The target was a hemerythrin domain-containing protein from Chitinilyticum.

Target sequence: MKRSPELIHFSREHHPALVLAKRIQRAQDGDLDALLPSAAFLDELERHFAAEEAQFALQLGGLAQLASRFNAEHASLRALMHKLHAGDVTALPEFGLLLEAHVRFEERELFPALEADVDGETGFFNSLLNRQGKSPGSAGVAVEV

Starting minibinder sequence: SEKEMLKEMLERQREMLKKLKEYGASQELIDLQKDNIDDFIESVKKGNWRGAYKDAETQIMIFEEKLGL

In silico complex, binder last:
């Protein structure tokens, strides 16, 4: 099942972020100064986070645990980006690790849940209902007629 | 079947790795695809095969775009 058209541009934007994150993780200590992202890159990453937040706002209201992680990781990344904007290369190791982890979370957990929710598919939505003590199948067979 | 889909996706990922090497992609892109394969295998083992499948398919599509395929 392909990435939804509404999300694929975010996945394209994730790719250069993954490349940078891996470059940071593989770097030796003496090379970190050369890996400091440009202000333009950091501004584009902030716009990427803002666009995700705006686009997902209504759907995240029904996905409490995913929403909590999504917002917490954006907040943590923004704090690191503030340090990087100031030229603080000591923020790079944590930024590289968290940026990759966040991209993987979105691509493997968040985006599939957003796609299932849009389609009315039952996977994550049913799991959410079950955690609240409701089951989508508790009366559905009798009502389906 | 689910088992057949996962086997086919693993083969597609390995084929993309081969194409990256053949097209002279940077070592960073080659290493990223190796990591994608390892992470796919681990995600399937942990039971998150649907998310892993969609991520793998998306990464292949992005690499195809980069290679002009």

All structures and effects on binding described here were computed, not measured.

## Design 1: positions 6, 28 and 55

The edits p.Leu6Asn + p.Glu28Asp + p.Asp55Glu were predicted to be beneficial, and this became the working design. In binder helix 2, Asp28 kept the salt bridge to target Arg23 and added one to Arg26, along with packing on Val19. In helix 3, Glu55 still paired with target Arg104 and Arg108, but the longer side chain no longer placed its charge near Glu107, which may have eased repulsion. Binder Gln59 also gained a hydrogen bond to target His15. Position 6, in helix 1, made no steady contact before or after. No single edit could be credited.

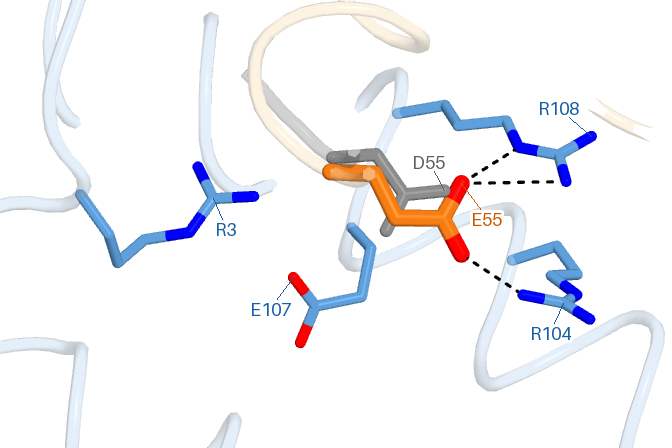
The p.Asp55Glu edit near target Arg104, Glu107 and Arg108, with the old side chain gray, the new one orange and target residues blue. Dashes in these pictures mark polar contacts in a single prediction; some don't hold up in repeat predictions, and the text doesn't count them.

## Design 2: positions 32 and 54

With p.Leu32Ile + p.Lys54Ile, the modelled interface improved, and both edits were carried forward. In helix 2, Leu32 had rested on target His15 and Leu18, whereas Ile32 lay against Leu18, Val19 and Lys22. In helix 3, Ile54 gave up the lysine's salt bridge to target Glu115, but escaped its like-charge approach to Arg3 and packed along Met1, Lys2 and Arg3. Better nonpolar fit at either site could explain the gain.

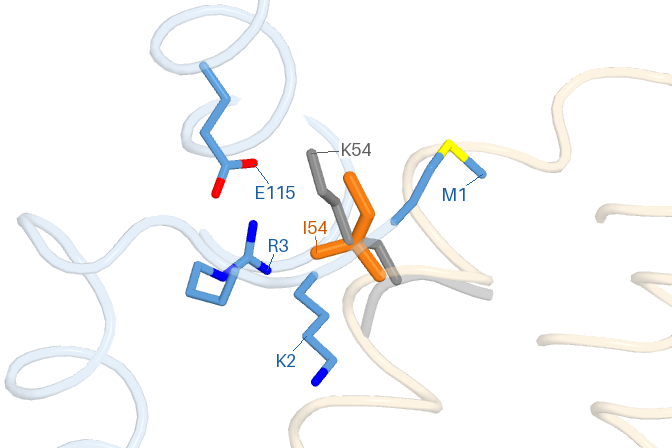
The p.Lys54Ile edit beside target Met1, Lys2, Arg3 and Glu115.

## Design 3: positions 54 and 66

The pair p.Ile54Glu + p.Lys66Glu was predicted to be neutral, so the working design stayed as it was. Glu54 kept the isoleucine's packing and formed a salt bridge with target Arg3, but also approached Glu115. Near the end of helix 3, Glu66 added a hydrogen bond to target His15. With opposite target charges flanking position 54, a charged side chain there probably paid for attraction with repulsion.

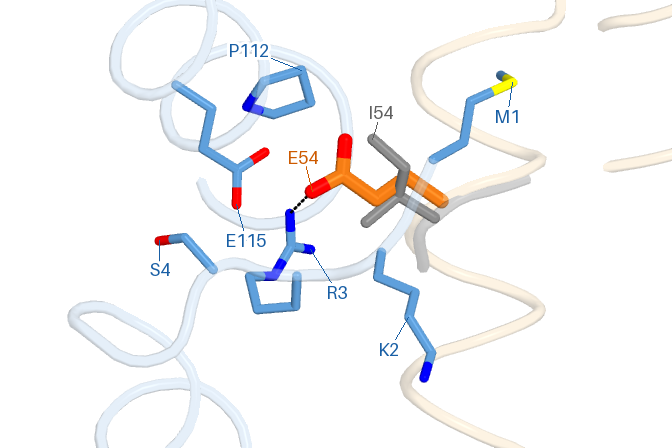
The p.Ile54Glu edit among target Met1, Lys2, Arg3 and Glu115.

## Design 4: position 53

Predicted affinity was about the same after p.Tyr53Phe, which was not retained. Both rings packed from helix 3 onto target Met1, suggesting that the tyrosine hydroxyl contributed little.

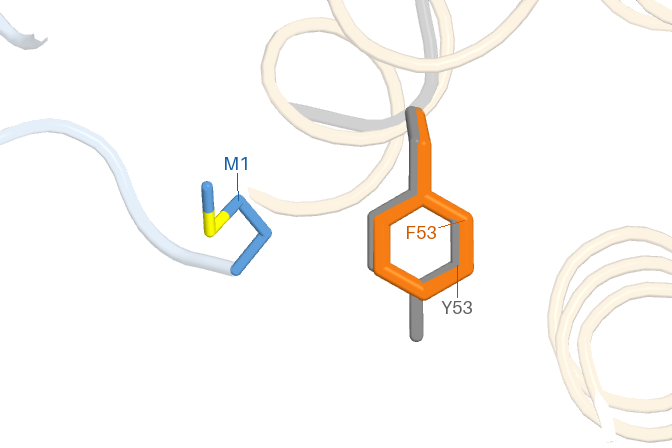
The p.Tyr53Phe edit next to target Met1.

## Design 5: positions 55 and 65

The combination p.Glu55Leu + p.Glu65Arg was predicted to be strongly deleterious and was discarded. Both edits removed acids from helix 3. Leu55 still packed on target Glu107 and Arg108 but could not form the salt bridges to Arg104 and Arg108. Arg65 replaced a salt bridge to target Arg12 with neighboring positive charges. Binder Gln59 also lost its hydrogen bond to His15. Poorer charge complementarity was the likely cause, though each edit's share was unknown.

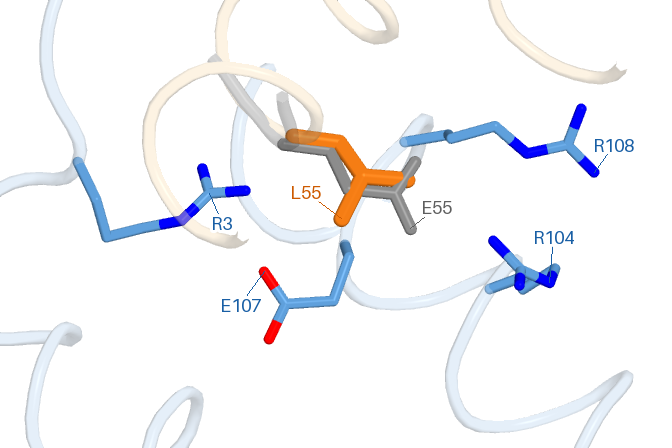
The p.Glu55Leu edit facing target Arg104, Glu107 and Arg108.

## Design 6: positions 51 and 53

The modelled interface deteriorated with p.Gly51Gln + p.Tyr53Trp, and neither edit was kept. In helix 3, Gly51 had only grazed target Glu107, Arg108 and Pro112. Gln51 packed on Pro112, while Trp53 stayed on Met1. Binder Asn36 and Glu55 lost their polar links to target Arg104, although Asp39 gained one. The added bulk may have disturbed this charged network.

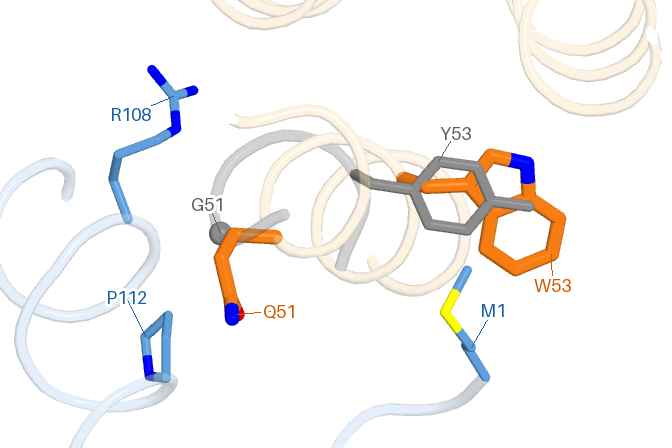
The p.Gly51Gln + p.Tyr53Trp edits with target Met1, Arg108 and Pro112.

## Design 7: positions 32 and 66

Predicted affinity was lower for p.Ile32Tyr + p.Lys66Ser, so the working design stood. Tyr32 kept target Leu18 and Val19 but exchanged Lys22 for His15, and binder Gln59 lost its hydrogen bond to that histidine. Ser66 no longer reached His15, on which the lysine had packed. Crowding by the ring, lost packing at position 66, or both could have been responsible.

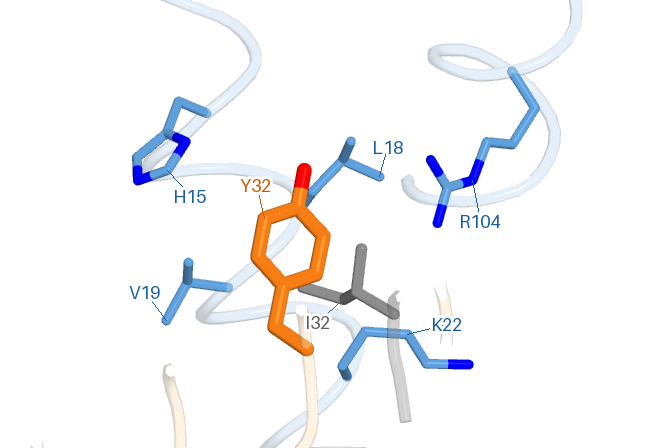
The p.Ile32Tyr edit against target His15, Leu18, Val19 and Lys22.

## Design 8: position 65

On its own, p.Glu65Trp was predicted to diminish binding and was rejected. Glu65 had formed a salt bridge with target Arg12, while tryptophan found no steady contact. This isolated edit supported a role for the acid, consistent with the loss when Arg65 appeared in design 5.

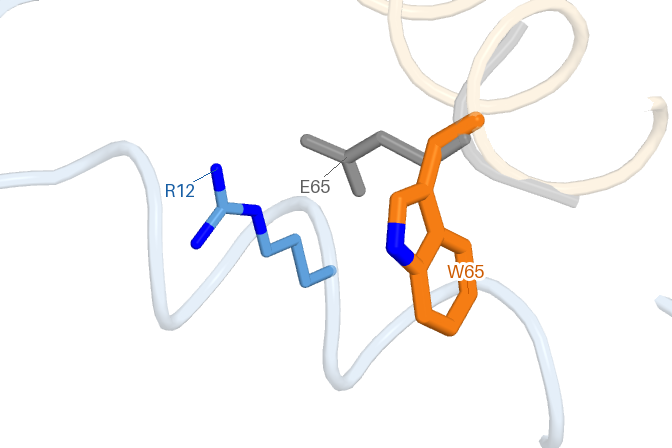
The p.Glu65Trp edit near target Arg12.

## Design 9: positions 28, 32 and 51

With p.Asp28Glu + p.Ile32Tyr + p.Gly51Met, the modelled interface deteriorated sharply, and all were dropped. Glu28 retained target Arg23 but lost Val19 and Arg26. Tyr32 again touched His15 instead of Lys22, and Met51 packed on Arg108 and Pro112 where glycine had scarcely reached. Along helix 2, binder Asp31 lost its salt bridge to target Arg26, and Asp35 switched from Lys22 to Arg26. Tyr32 and a larger residue at 51 had each appeared in an earlier setback, making both suspect, though neither was tested alone.

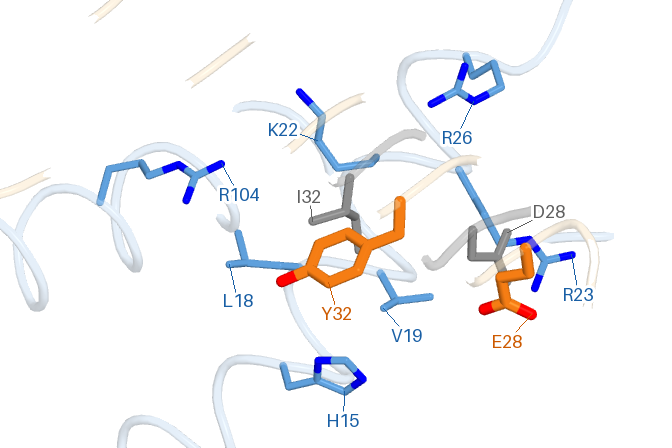
The p.Asp28Glu + p.Ile32Tyr edits along target His15, Leu18, Val19, Lys22, Arg23 and Arg26.

## Design 10: positions 39, 62 and 63

Predicted affinity was far lower with p.Asp39Glu + p.Ile62Lys + p.Phe63Ser, which were not adopted. In helix 2, Glu39 preserved the aspartate's salt bridge to target Arg108. In helix 3, Ile62 had packed on target Ser11, Arg12 and His15, whereas Lys62 lost Ser11 and brought positive charge near Arg12. Ser63 kept little of the phenylalanine's contact with His15. Repulsion and weakened packing around His15 seemed the likeliest causes.

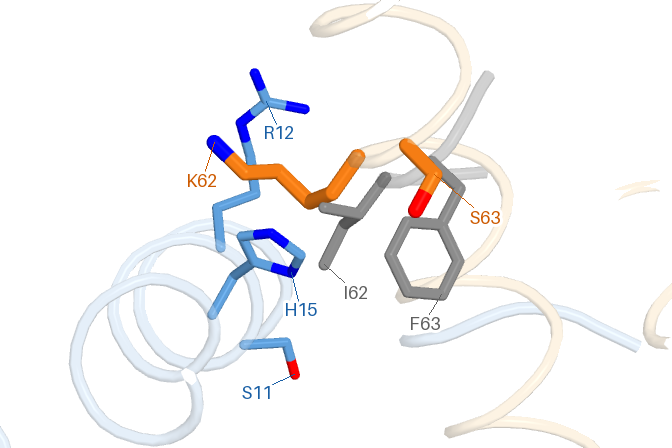
The p.Ile62Lys + p.Phe63Ser edits opposite target Ser11, Arg12 and His15.

## Design 11: positions 36 and 53

The edits p.Asn36Asp + p.Tyr53Lys left predicted affinity essentially unchanged and were not kept. In helix 2, Asp36 traded a hydrogen bond to target Arg104 for a salt bridge to Arg108. Lys53 lost the tyrosine's contact with target Met1. Either both changes mattered little or their effects cancelled.

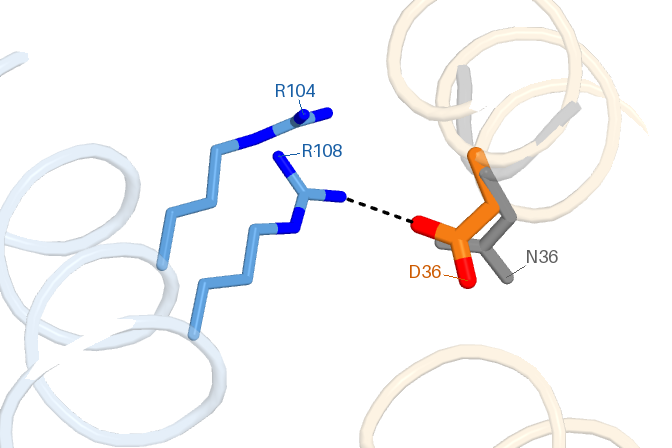
The p.Asn36Asp edit near target Arg104 and Arg108.

## Design 12: positions 28 and 31

The double edit p.Asp28Trp + p.Asp31Gln was predicted to be neutral, leaving the working design in place. These helix 2 aspartates had supplied salt bridges to target Arg23 and Arg26. Trp28 instead packed on Lys22, Arg23 and Arg26, and Gln31 hydrogen-bonded to Arg26. Lysine and arginine have long nonpolar stems, so packing against them may have compensated for the missing charge pairs.

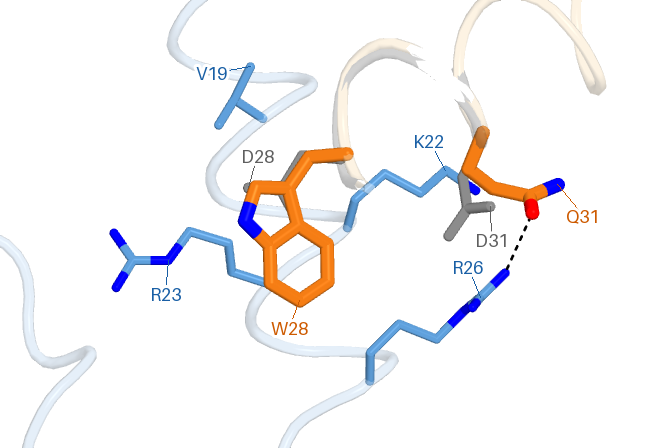
The p.Asp28Trp + p.Asp31Gln edits beside target Val19, Lys22, Arg23 and Arg26.

## Design 13: positions 35 and 39

The modelled interface held steady with p.Asp35Trp + p.Asp39Glu, and the pair was set aside. In helix 2, Asp35 had paired with target Lys22 while lying near Glu100. Trp35 packed on both, giving up attraction and repulsion together. Glu39 kept the salt bridge to target Arg108 but came close to Glu100. Its tolerance here pointed further toward positions 62 and 63 as the trouble in design 10.

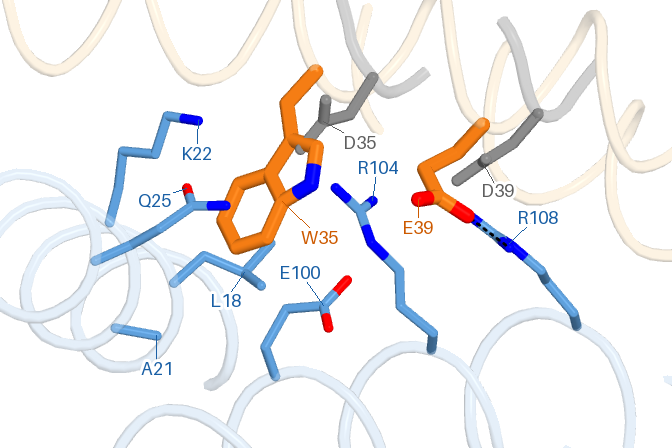
The p.Asp35Trp + p.Asp39Glu edits with target Lys22, Glu100, Arg104 and Arg108.

## Design 14: positions 58 and 62

The edits p.Thr58Trp + p.Ile62Ser were predicted to diminish binding greatly and were discarded. In helix 3, Thr58 had touched target Arg3. Trp58 instead lay against Ser11, His14, His15 and Glu107, hydrogen-bonding to the last, while Ser62 retained only His15. The binder shifted on the target, and its Asp28 lost Val19 and Arg26. The large ring may have displaced the helix, and the serine may have left a gap where isoleucine had fitted.

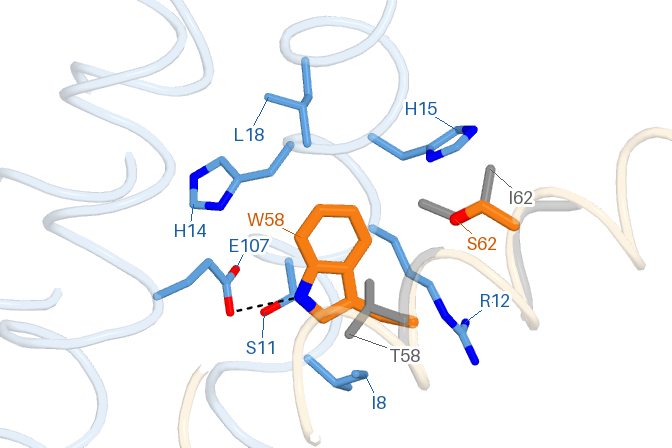
The p.Thr58Trp + p.Ile62Ser edits near target Ser11, Arg12, His14, His15 and Glu107, with the old binder laid onto the new pose.

## Design 15: position 29

The single edit p.Leu29Arg was predicted to be deleterious and was not retained. In helix 2, Leu29 had only brushed target His15 and Val19, and arginine just brushed His15. These faint contacts explained little, but binder Asp28, Gln59 and Ile62 lost contact with target Val19, His15 and Ser11, respectively. Leucine may therefore have helped position the surrounding binder residues.

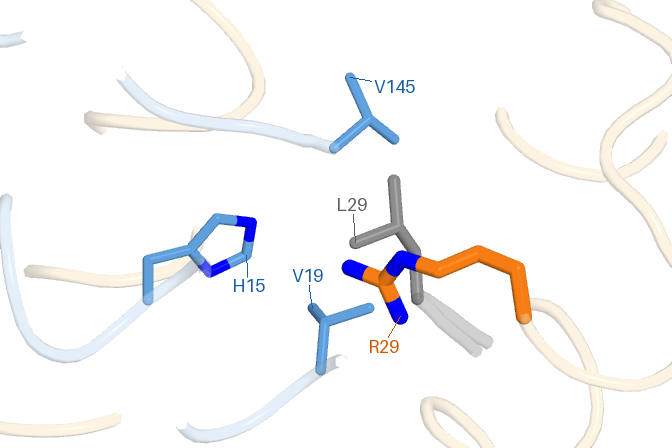
The p.Leu29Arg edit near target His15 and Val19.

## Design 16: position 52

The edit p.Ala52Tyr was predicted to boost binding and joined the working design. In helix 3, Ala52 had made no steady target contact, whereas tyrosine reached Arg108 and packed on it. Aromatic rings can lie favorably against arginine, and this one apparently added contact without costing existing interactions.

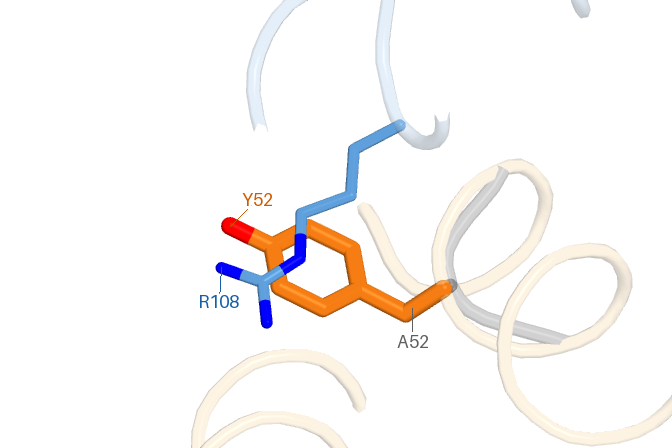
The p.Ala52Tyr edit next to target Arg108.

## Design 17: positions 53 and 59

Predicted affinity barely moved with p.Tyr53Val + p.Gln59Asn, so neither was adopted. In helix 3, Val53 still packed on target Met1, and the shorter Asn59 preserved the hydrogen bond to His15. With the main contacts intact, side-chain size seemed to matter little for this pair.

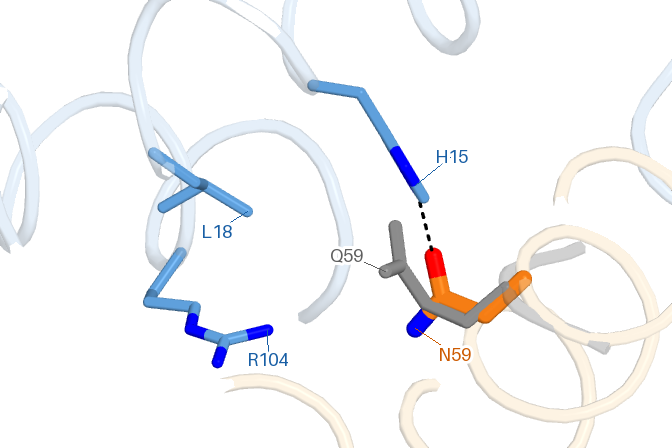
The p.Gln59Asn edit with target His15, Leu18 and Arg104.

## The final design

Design 16 was the best overall, carrying p.Leu6Asn + p.Glu28Asp + p.Leu32Ile + p.Ala52Tyr + p.Lys54Ile + p.Asp55Glu. Its modelled interface was far better than the starting one and was predicted with confidence.

Final sequence: SEKEMNKEMLERQREMLKKLKEYGASQDLIDIQKDNIDDFIESVKKGNWRGYYIEAETQIMIFEEKLGL

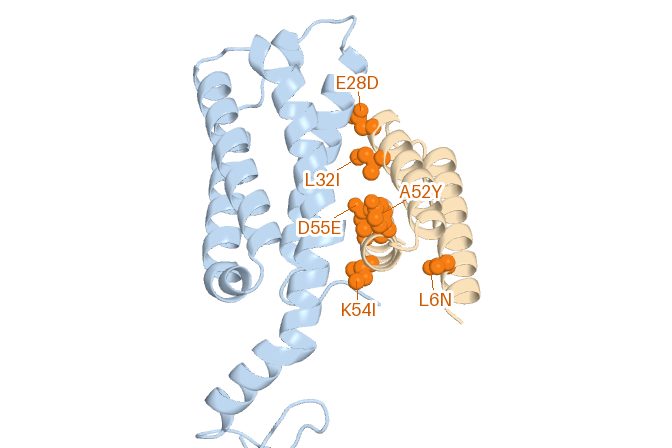
The whole final complex, with the target pale blue, the binder pale orange and side chains that differ from the start as orange spheres.

## What the predictions favored

Binder helices 2 and 3 carried the interface against a largely positive target surface. The predictions favored acids facing its arginines: Glu65 at Arg12, Glu55 at Arg104 and Arg108, and either aspartate or glutamate at binder position 39, beside Arg108. They also favored Tyr52 against Arg108 and Leu29 at the interface edge. Evidence for positions 29, 52 and 65 came from single edits and was the clearest.

Combined edits suggested a preference for nonpolar packing: binder Ile32 on target Leu18 and Val19, Ile62 on Arg12 and His15, and Phe63 on His15. Ile54 suited the target's N-terminal loop, though glutamate was tolerated there alongside Glu66. Binder positions 28, 31, 35, 36 and 53 accepted varied chemistry, and either amide served at 59.

The predictions argued against removing the acids at 55 and 65, placing positive charge opposite target Arg12, or putting arginine at 29. Serine at 62, 63 or 66, tyrosine at 32, and added bulk at 51 or 58 also looked best avoided, although each was seen only with other edits.